The surface that the binder covered on its target, a carbon monoxide dehydrogenase sequence from Candidatus Rokubacteria, was made up of a turn between strands, a neighbouring loop and a helical stretch. It was largely nonpolar, with positively charged side chains around its edge. The structures and binding effects described here all came from computation, not from experiment.

Target sequence: MARAARGRARGRGRRGRGAPAASVITLARTIDLPRSPDDAWAALWDVPAVARCLPGCQAVEEVEPRRRYRATVKDRVGPFAVTIPLDVGVDASDAERALHVQATGRDSVLGSPVRMTLTARLTPGDGASSRLTLDGRAEVGGKLAALGQAVIHRKTRDILEAFARNLGRMFGAAG

Starting binder, a helical protein of 68 residues: SLEEEIKEIFRENIFVAELFEKIGTSREEFFSFLKEVVEEEPDLSPEERKEKFKEIFDIAKEKLKSKD

At the start, the binder's Ile23, Phe30, Ile56, Ile59 and Ala60 surrounded the target's Phe80. From the third helix, Phe33 lay over the target's Gly78, Pro79 and Val151, while Glu29 formed a salt bridge with target Arg76, and Glu36 and Glu40 did so with target Arg154. Each step below applied a set of swaps to the parent, meaning the best design up to that point.

The first step changed Lys7 to Arg and Lys54 to Gln, and the predicted effect was that binding got neither stronger nor weaker. Neither position made steady contact with the target before or after. The binder's Phe30 lost touch with target Phe80, at no evident cost, and the parent was kept.

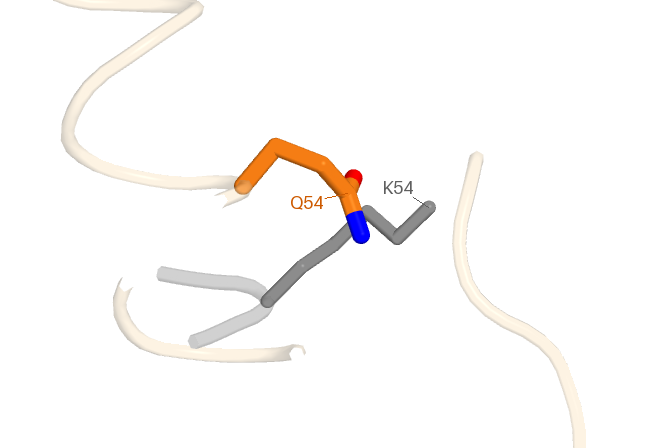
Lys54 to Gln, with no target residue near enough to draw; close-ups show the old side chain in gray, the new one in orange and target residues in blue. These views use one predicted model apiece and draw its polar contacts as dashes; the text goes by what most predictions agree on, which may be fewer bonds.

Next came Phe33 to His, Glu40 to Asp, Ile56 to Phe and Glu62 to Arg, which, from what the model said, greatly diminished binding. The variant could not be placed reliably on the target. Histidine is more polar than the ring it replaced, and a bulkier residue 56 may have crowded target Phe80, but neither cause was isolated.

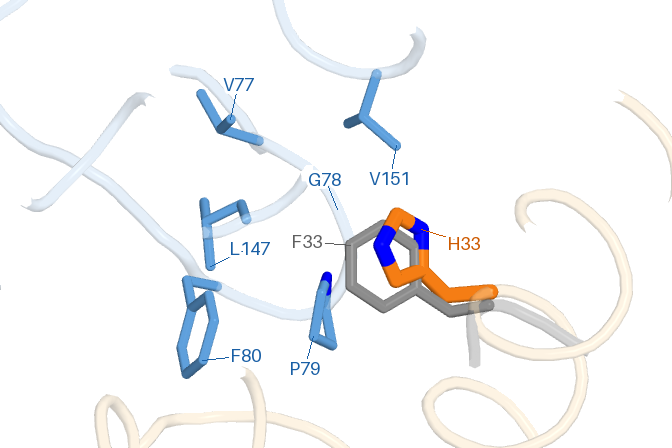
Phe33 to His, beside the target's Gly78, Pro79 and Val151.

The binder bearing Phe33 to Gln, Glu40 to Gly, Lys63 to Tyr and Ser66 to Ala was predicted to engage the target less tightly than the parent. Gln33 no longer reached the target's Val151, and Gly40 gave up the salt bridge to Arg154 and the contact with Ala150. Tyr63 added contacts with the target's Phe80 and Leu110, so losses along the third helix may have outweighed a local gain.

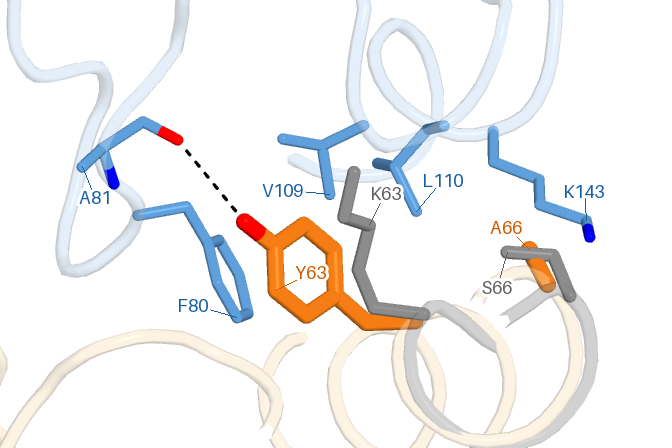
Lys63 to Tyr and Ser66 to Ala near the target's Phe80, Val109 and Leu110, with the old binder laid onto the new pose.

Carrying Phe33 to His, Glu36 to Tyr, Ile59 to Leu and Asp68 to Leu, the modelled complex appeared far less stable than the parent's. No dependable arrangement emerged. Tyrosine could not reproduce Glu36's salt bridge with target Arg154, and histidine again put polar atoms at a nonpolar site, so either may have contributed.

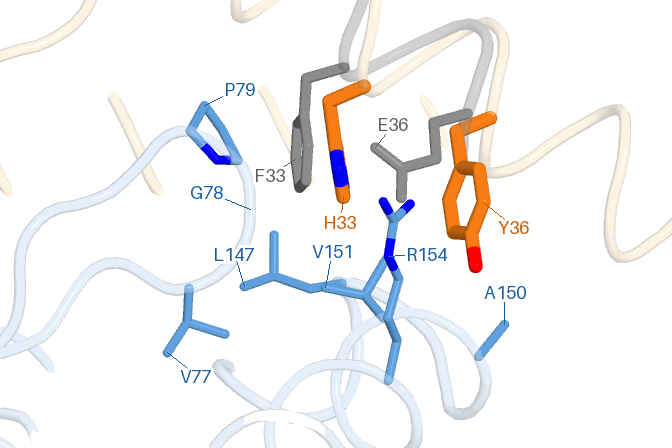
Phe33 to His and Glu36 to Tyr, with the target's Pro79, Val151 and Arg154.

With Glu29 to Pro and Phe33 to Leu, predicted affinity sank below the parent's. Pro29 lacked the salt bridge to target Arg76, and Leu33 touched target Phe80 instead of Val151. The binder also shifted, taking its Ile23 and Phe30 off target Phe80. Proline can distort a helix, which might have encouraged that movement.

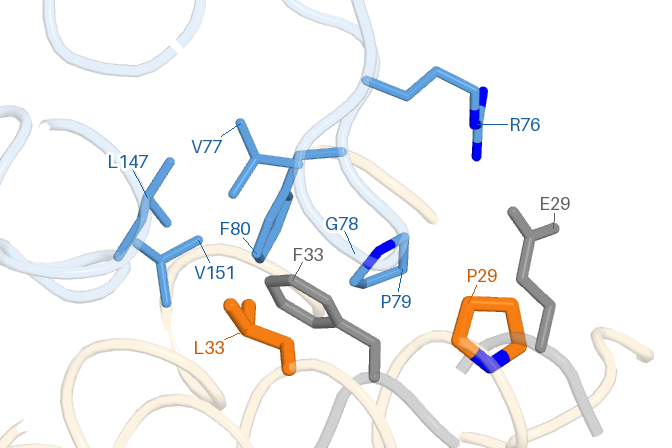
Phe33 to Leu and Glu29 to Pro, near the target's Arg76, Pro79 and Phe80.

Set against the parent, the combination of Phe30 to Tyr, Glu36 to Arg, Glu55 to Asp and Glu62 to Lys was computed to be far worse. Its position on the target was uncertain. The charge reversals would have put Arg36 near target Arg154 and Lys62 near target Lys143, making repulsion a plausible cause.

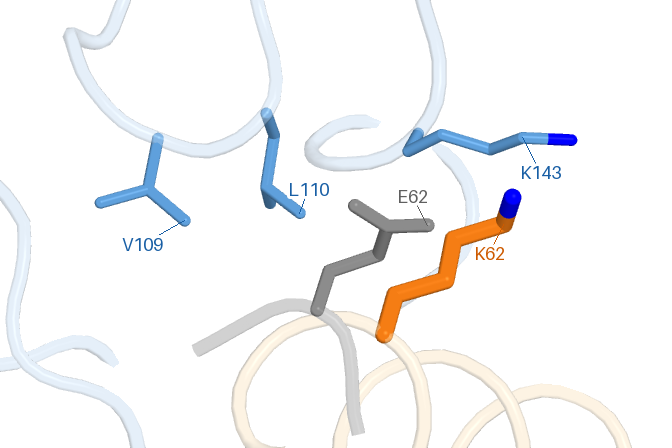
Glu62 to Lys, beside the target's Val109, Leu110 and Lys143.

The predicted effect of Val37 to Leu and Glu40 to Arg was weaker binding, again without a trustworthy pose. Val37 had only grazed the target's Leu147 and Val151. Arginine at position 40 replaced a partner for target Arg154 with a like charge, though the larger leucine may also have fitted poorly.

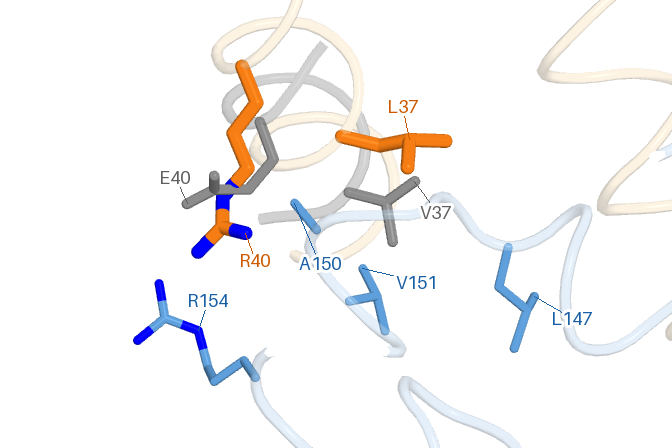
Glu40 to Arg and Val37 to Leu, facing the target's Leu147, Ala150, Val151 and Arg154.

According to the model, Ile23 to Phe with Ile59 to Lys sharply reduced binding. The variant found no clear resting place. Ile59 had sat among the target's Phe80, Leu110 and Leu147, where a charge would be costly to bury, and a ring at position 23 may have needed more room.

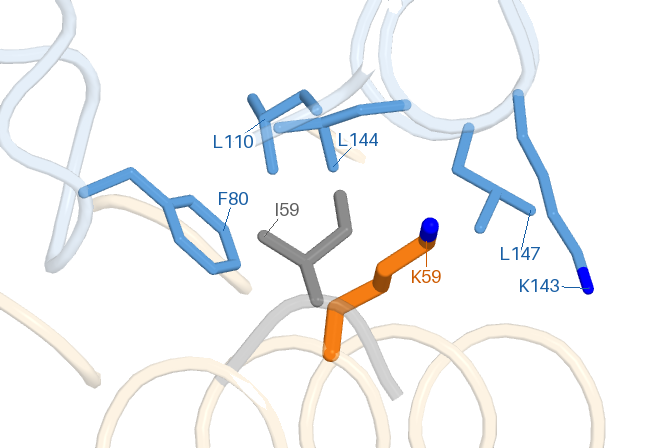
Ile59 to Lys, among the target's Phe80, Leu110 and Leu147.

A binder with Ile23 to Ser and Glu36 to Pro was expected to hold the target much less tightly than the parent. Its placement was unresolved. Serine offered little nonpolar surface to target Phe80, while proline removed an acid facing target Arg154 and probably disrupted the third helix.

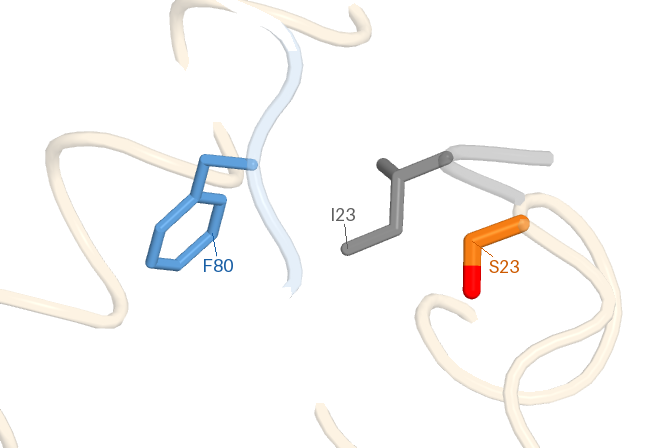
Ile23 to Ser beside target Phe80, with the variant laid onto the parent's pose.

Carrying Glu40 to Asn and Glu62 to Ile, the predicted complex appeared more stable than the parent's. Asn40 kept the contact with target Ala150 but lost the bridge to Arg154, suggesting that this particular charge pair was dispensable. Ile62 stayed against target Leu110 and also met Lys143, whose long carbon stem can suit a nonpolar neighbour. Both swaps were carried forward into a new parent.

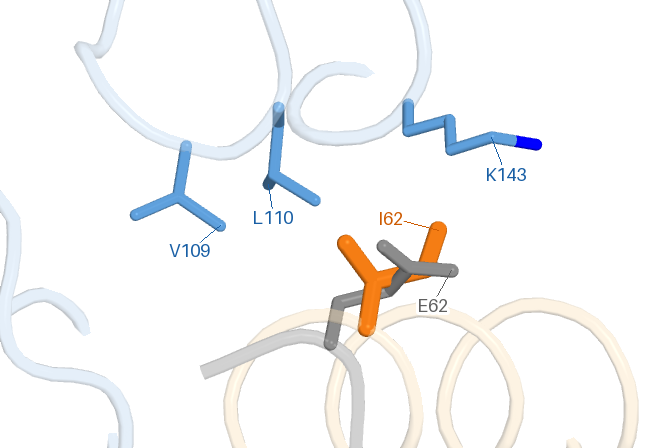
Glu62 to Ile, next to the target's Val109, Leu110 and Lys143.

With Ile62 to Glu and Lys63 to Tyr, computed affinity stayed about level with the parent's. The restored Glu62 formed a salt bridge with target Lys143. Tyr63 reached target Phe80, but gave up the lysine's hydrogen bond to the backbone of target Ala81 and its salt bridge with Asp107. Gains and losses may have cancelled, and the parent stayed.

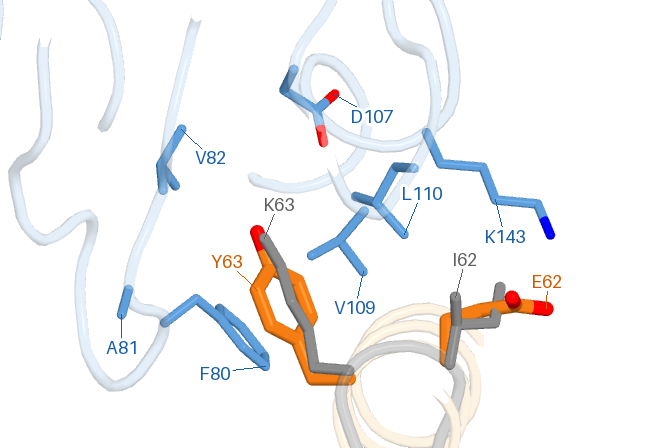
Lys63 to Tyr and Ile62 to Glu, with the target's Phe80, Asp107, Leu110 and Lys143.

Ile23 to Val, Phe33 to Leu, Leu44 to Gly and Ile59 to Arg together came out far worse than the parent in the prediction. No convincing complex formed. Two interface side chains had shrunk, and position 59 again brought a charge into nonpolar surroundings, any of which could have mattered.

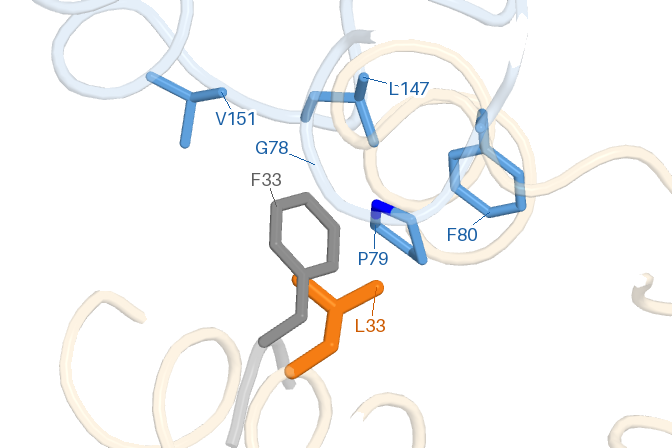
Phe33 to Leu near the target's Pro79, Leu147 and Val151, with the variant laid onto the parent's pose.

The predicted effect of Glu41 to Met and Lys63 to Phe was stronger binding. Phe63 rested against the target's Phe80, Val109 and Leu110, trading the lysine's polar bonds for a ring on a greasy patch. Met41 brushed target residues Ala146 to Gly148, where glutamate had made no steady contact. Although Glu29 lost its bridge to target Arg76, this pair defined the next parent.

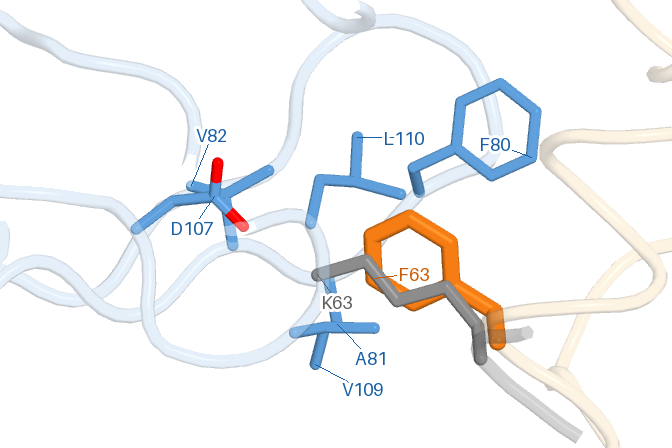
Lys63 to Phe, beside the target's Phe80, Asp107, Val109 and Leu110.

From what the model said, Glu55 to Asp and Phe63 to Gly greatly weakened binding. The shorter Asp55 no longer reached target Ala146, and Gly63 lost all the ring's contacts. Uncovering the nonpolar patch was probably the larger cost, and glycine also tends to loosen a helix.

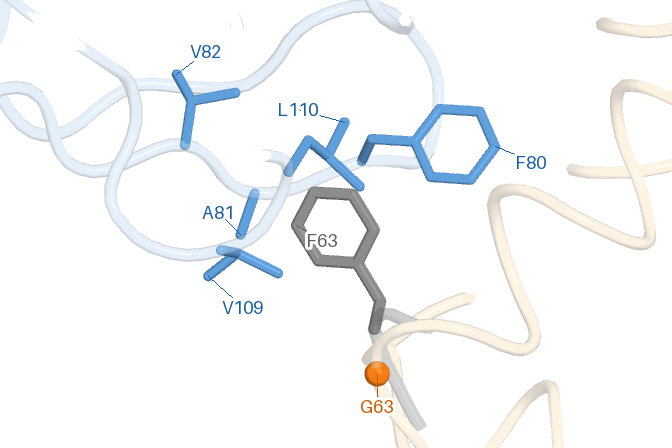
Phe63 to Gly, with the target's Phe80, Val109 and Leu110.

The binder bearing Lys7 to Asn, Asn13 to Gln, Ile59 to Met and Leu64 to Ala was predicted to engage the target more tightly than the parent. Only position 59 touched the target. The methionine kept the target's Phe80 and Lys143 as neighbours and left Leu110 for Leu144 and Leu147, perhaps because an unbranched chain could reach further. Ile56 also gained target Leu147, and Glu29 recovered its salt bridge. All four swaps passed into the new parent, with their separate shares unknown.

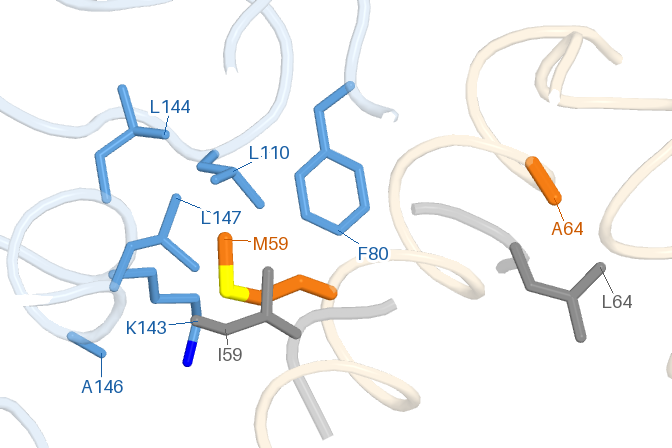
Ile59 to Met and Leu64 to Ala, with the target's Phe80, Lys143, Leu144 and Leu147.

Carrying Phe33 to Trp, Met41 to Glu, Glu55 to Asp and Ala60 to Met, the computed complex appeared much less stable than the parent's. Trp33 missed target Val151, while Met60 still met only target Phe80. The binder's Glu29 lost the target's Arg76 and Pro79, and Phe30 lost Phe80. The bulkier side chains may have pushed the third helix out of place.

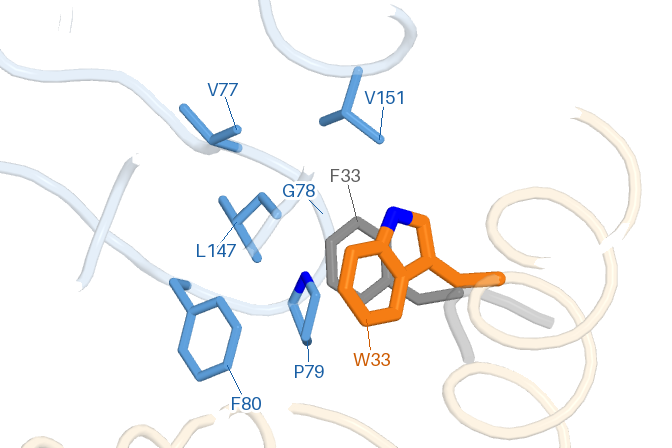
Phe33 to Trp, near the target's Gly78, Pro79, Leu147 and Val151.

With Ile23 to Glu and Glu55 to Lys, modelled affinity fell far below the parent's. Neither new side chain held on to the target. The binder's Phe20 moved against the target's Pro79 and Phe80, but Phe30 lost Phe80 and Glu29 lost Pro79. An acid was presumably a poor replacement for the isoleucine that had helped enclose the target's ring.

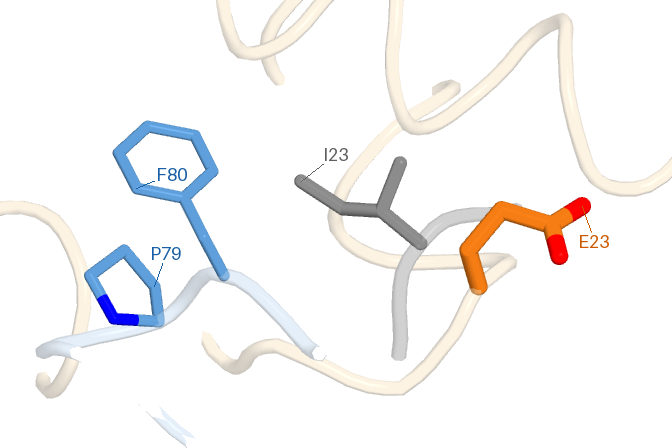
Ile23 to Glu, beside the target's Pro79 and Phe80.

Compared with the parent, Glu36 to Lys, Asp43 to Asn, Glu48 to Met and Met59 to Phe were together predicted to bind worse. Lys36 lost both the salt bridge to target Arg154 and a contact with Val151. Phe59 remained well surrounded, gaining the target's Leu110 and Ala146 while losing Leu144, and positions 43 and 48 made no steady contact. The charge reversal was a reasonable suspect, though it was not tested alone.

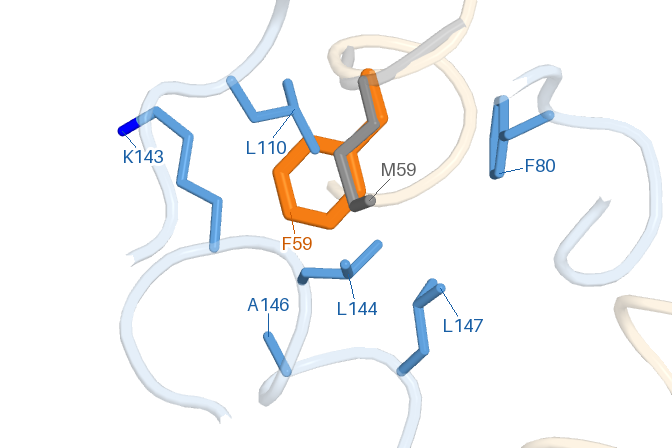
Met59 to Phe, among the target's Phe80, Leu110, Leu144 and Leu147.

The best design overall therefore combined Lys7 to Asn, Asn13 to Gln, Glu40 to Asn, Glu41 to Met, Ile59 to Met, Glu62 to Ile, Lys63 to Phe and Leu64 to Ala. It was predicted to bind far better than the starting design, with a confidently modelled interface.

Its sequence: SLEEEINEIFREQIFVAELFEKIGTSREEFFSFLKEVVENMPDLSPEERKEKFKEIFDMAKIFAKSKD

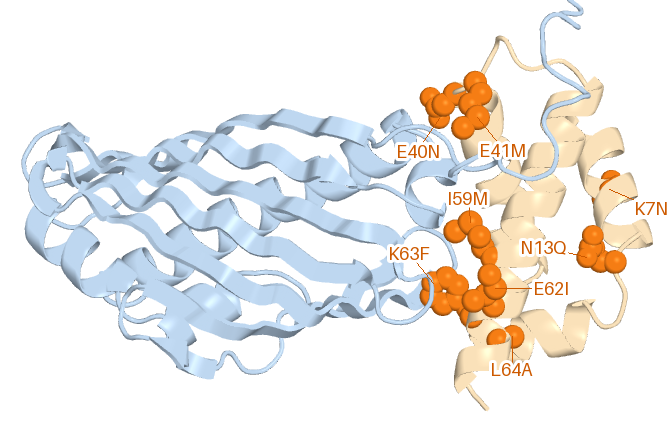
The whole final complex, with the target in pale blue, the binder in pale orange and side chains that differ from the start as orange spheres.

For this target, the predictions favored a nonpolar enclosure around its Phe80, built from the binder's Ile23, Phe30, Ile56, Met59, Ala60 and Phe63. They favored a flexible nonpolar chain at position 59, reaching the target's Leu144 and Leu147, and a ring at 63 over its Val109 and Leu110, with isoleucine fitting alongside at 62. Every variant that replaced the binder's Phe33, which spanned the target's Pro79 and Val151, fared worse. At the edge, they favored an acid at position 36 facing target Arg154, while a neutral asparagine served at 40.

Because swaps always came in groups, the warnings are inferences. The predictions argued against charges at binder positions 23 and 59, positive side chains facing the target's Arg154, proline in the third helix, and stripping position 63 of its side chain.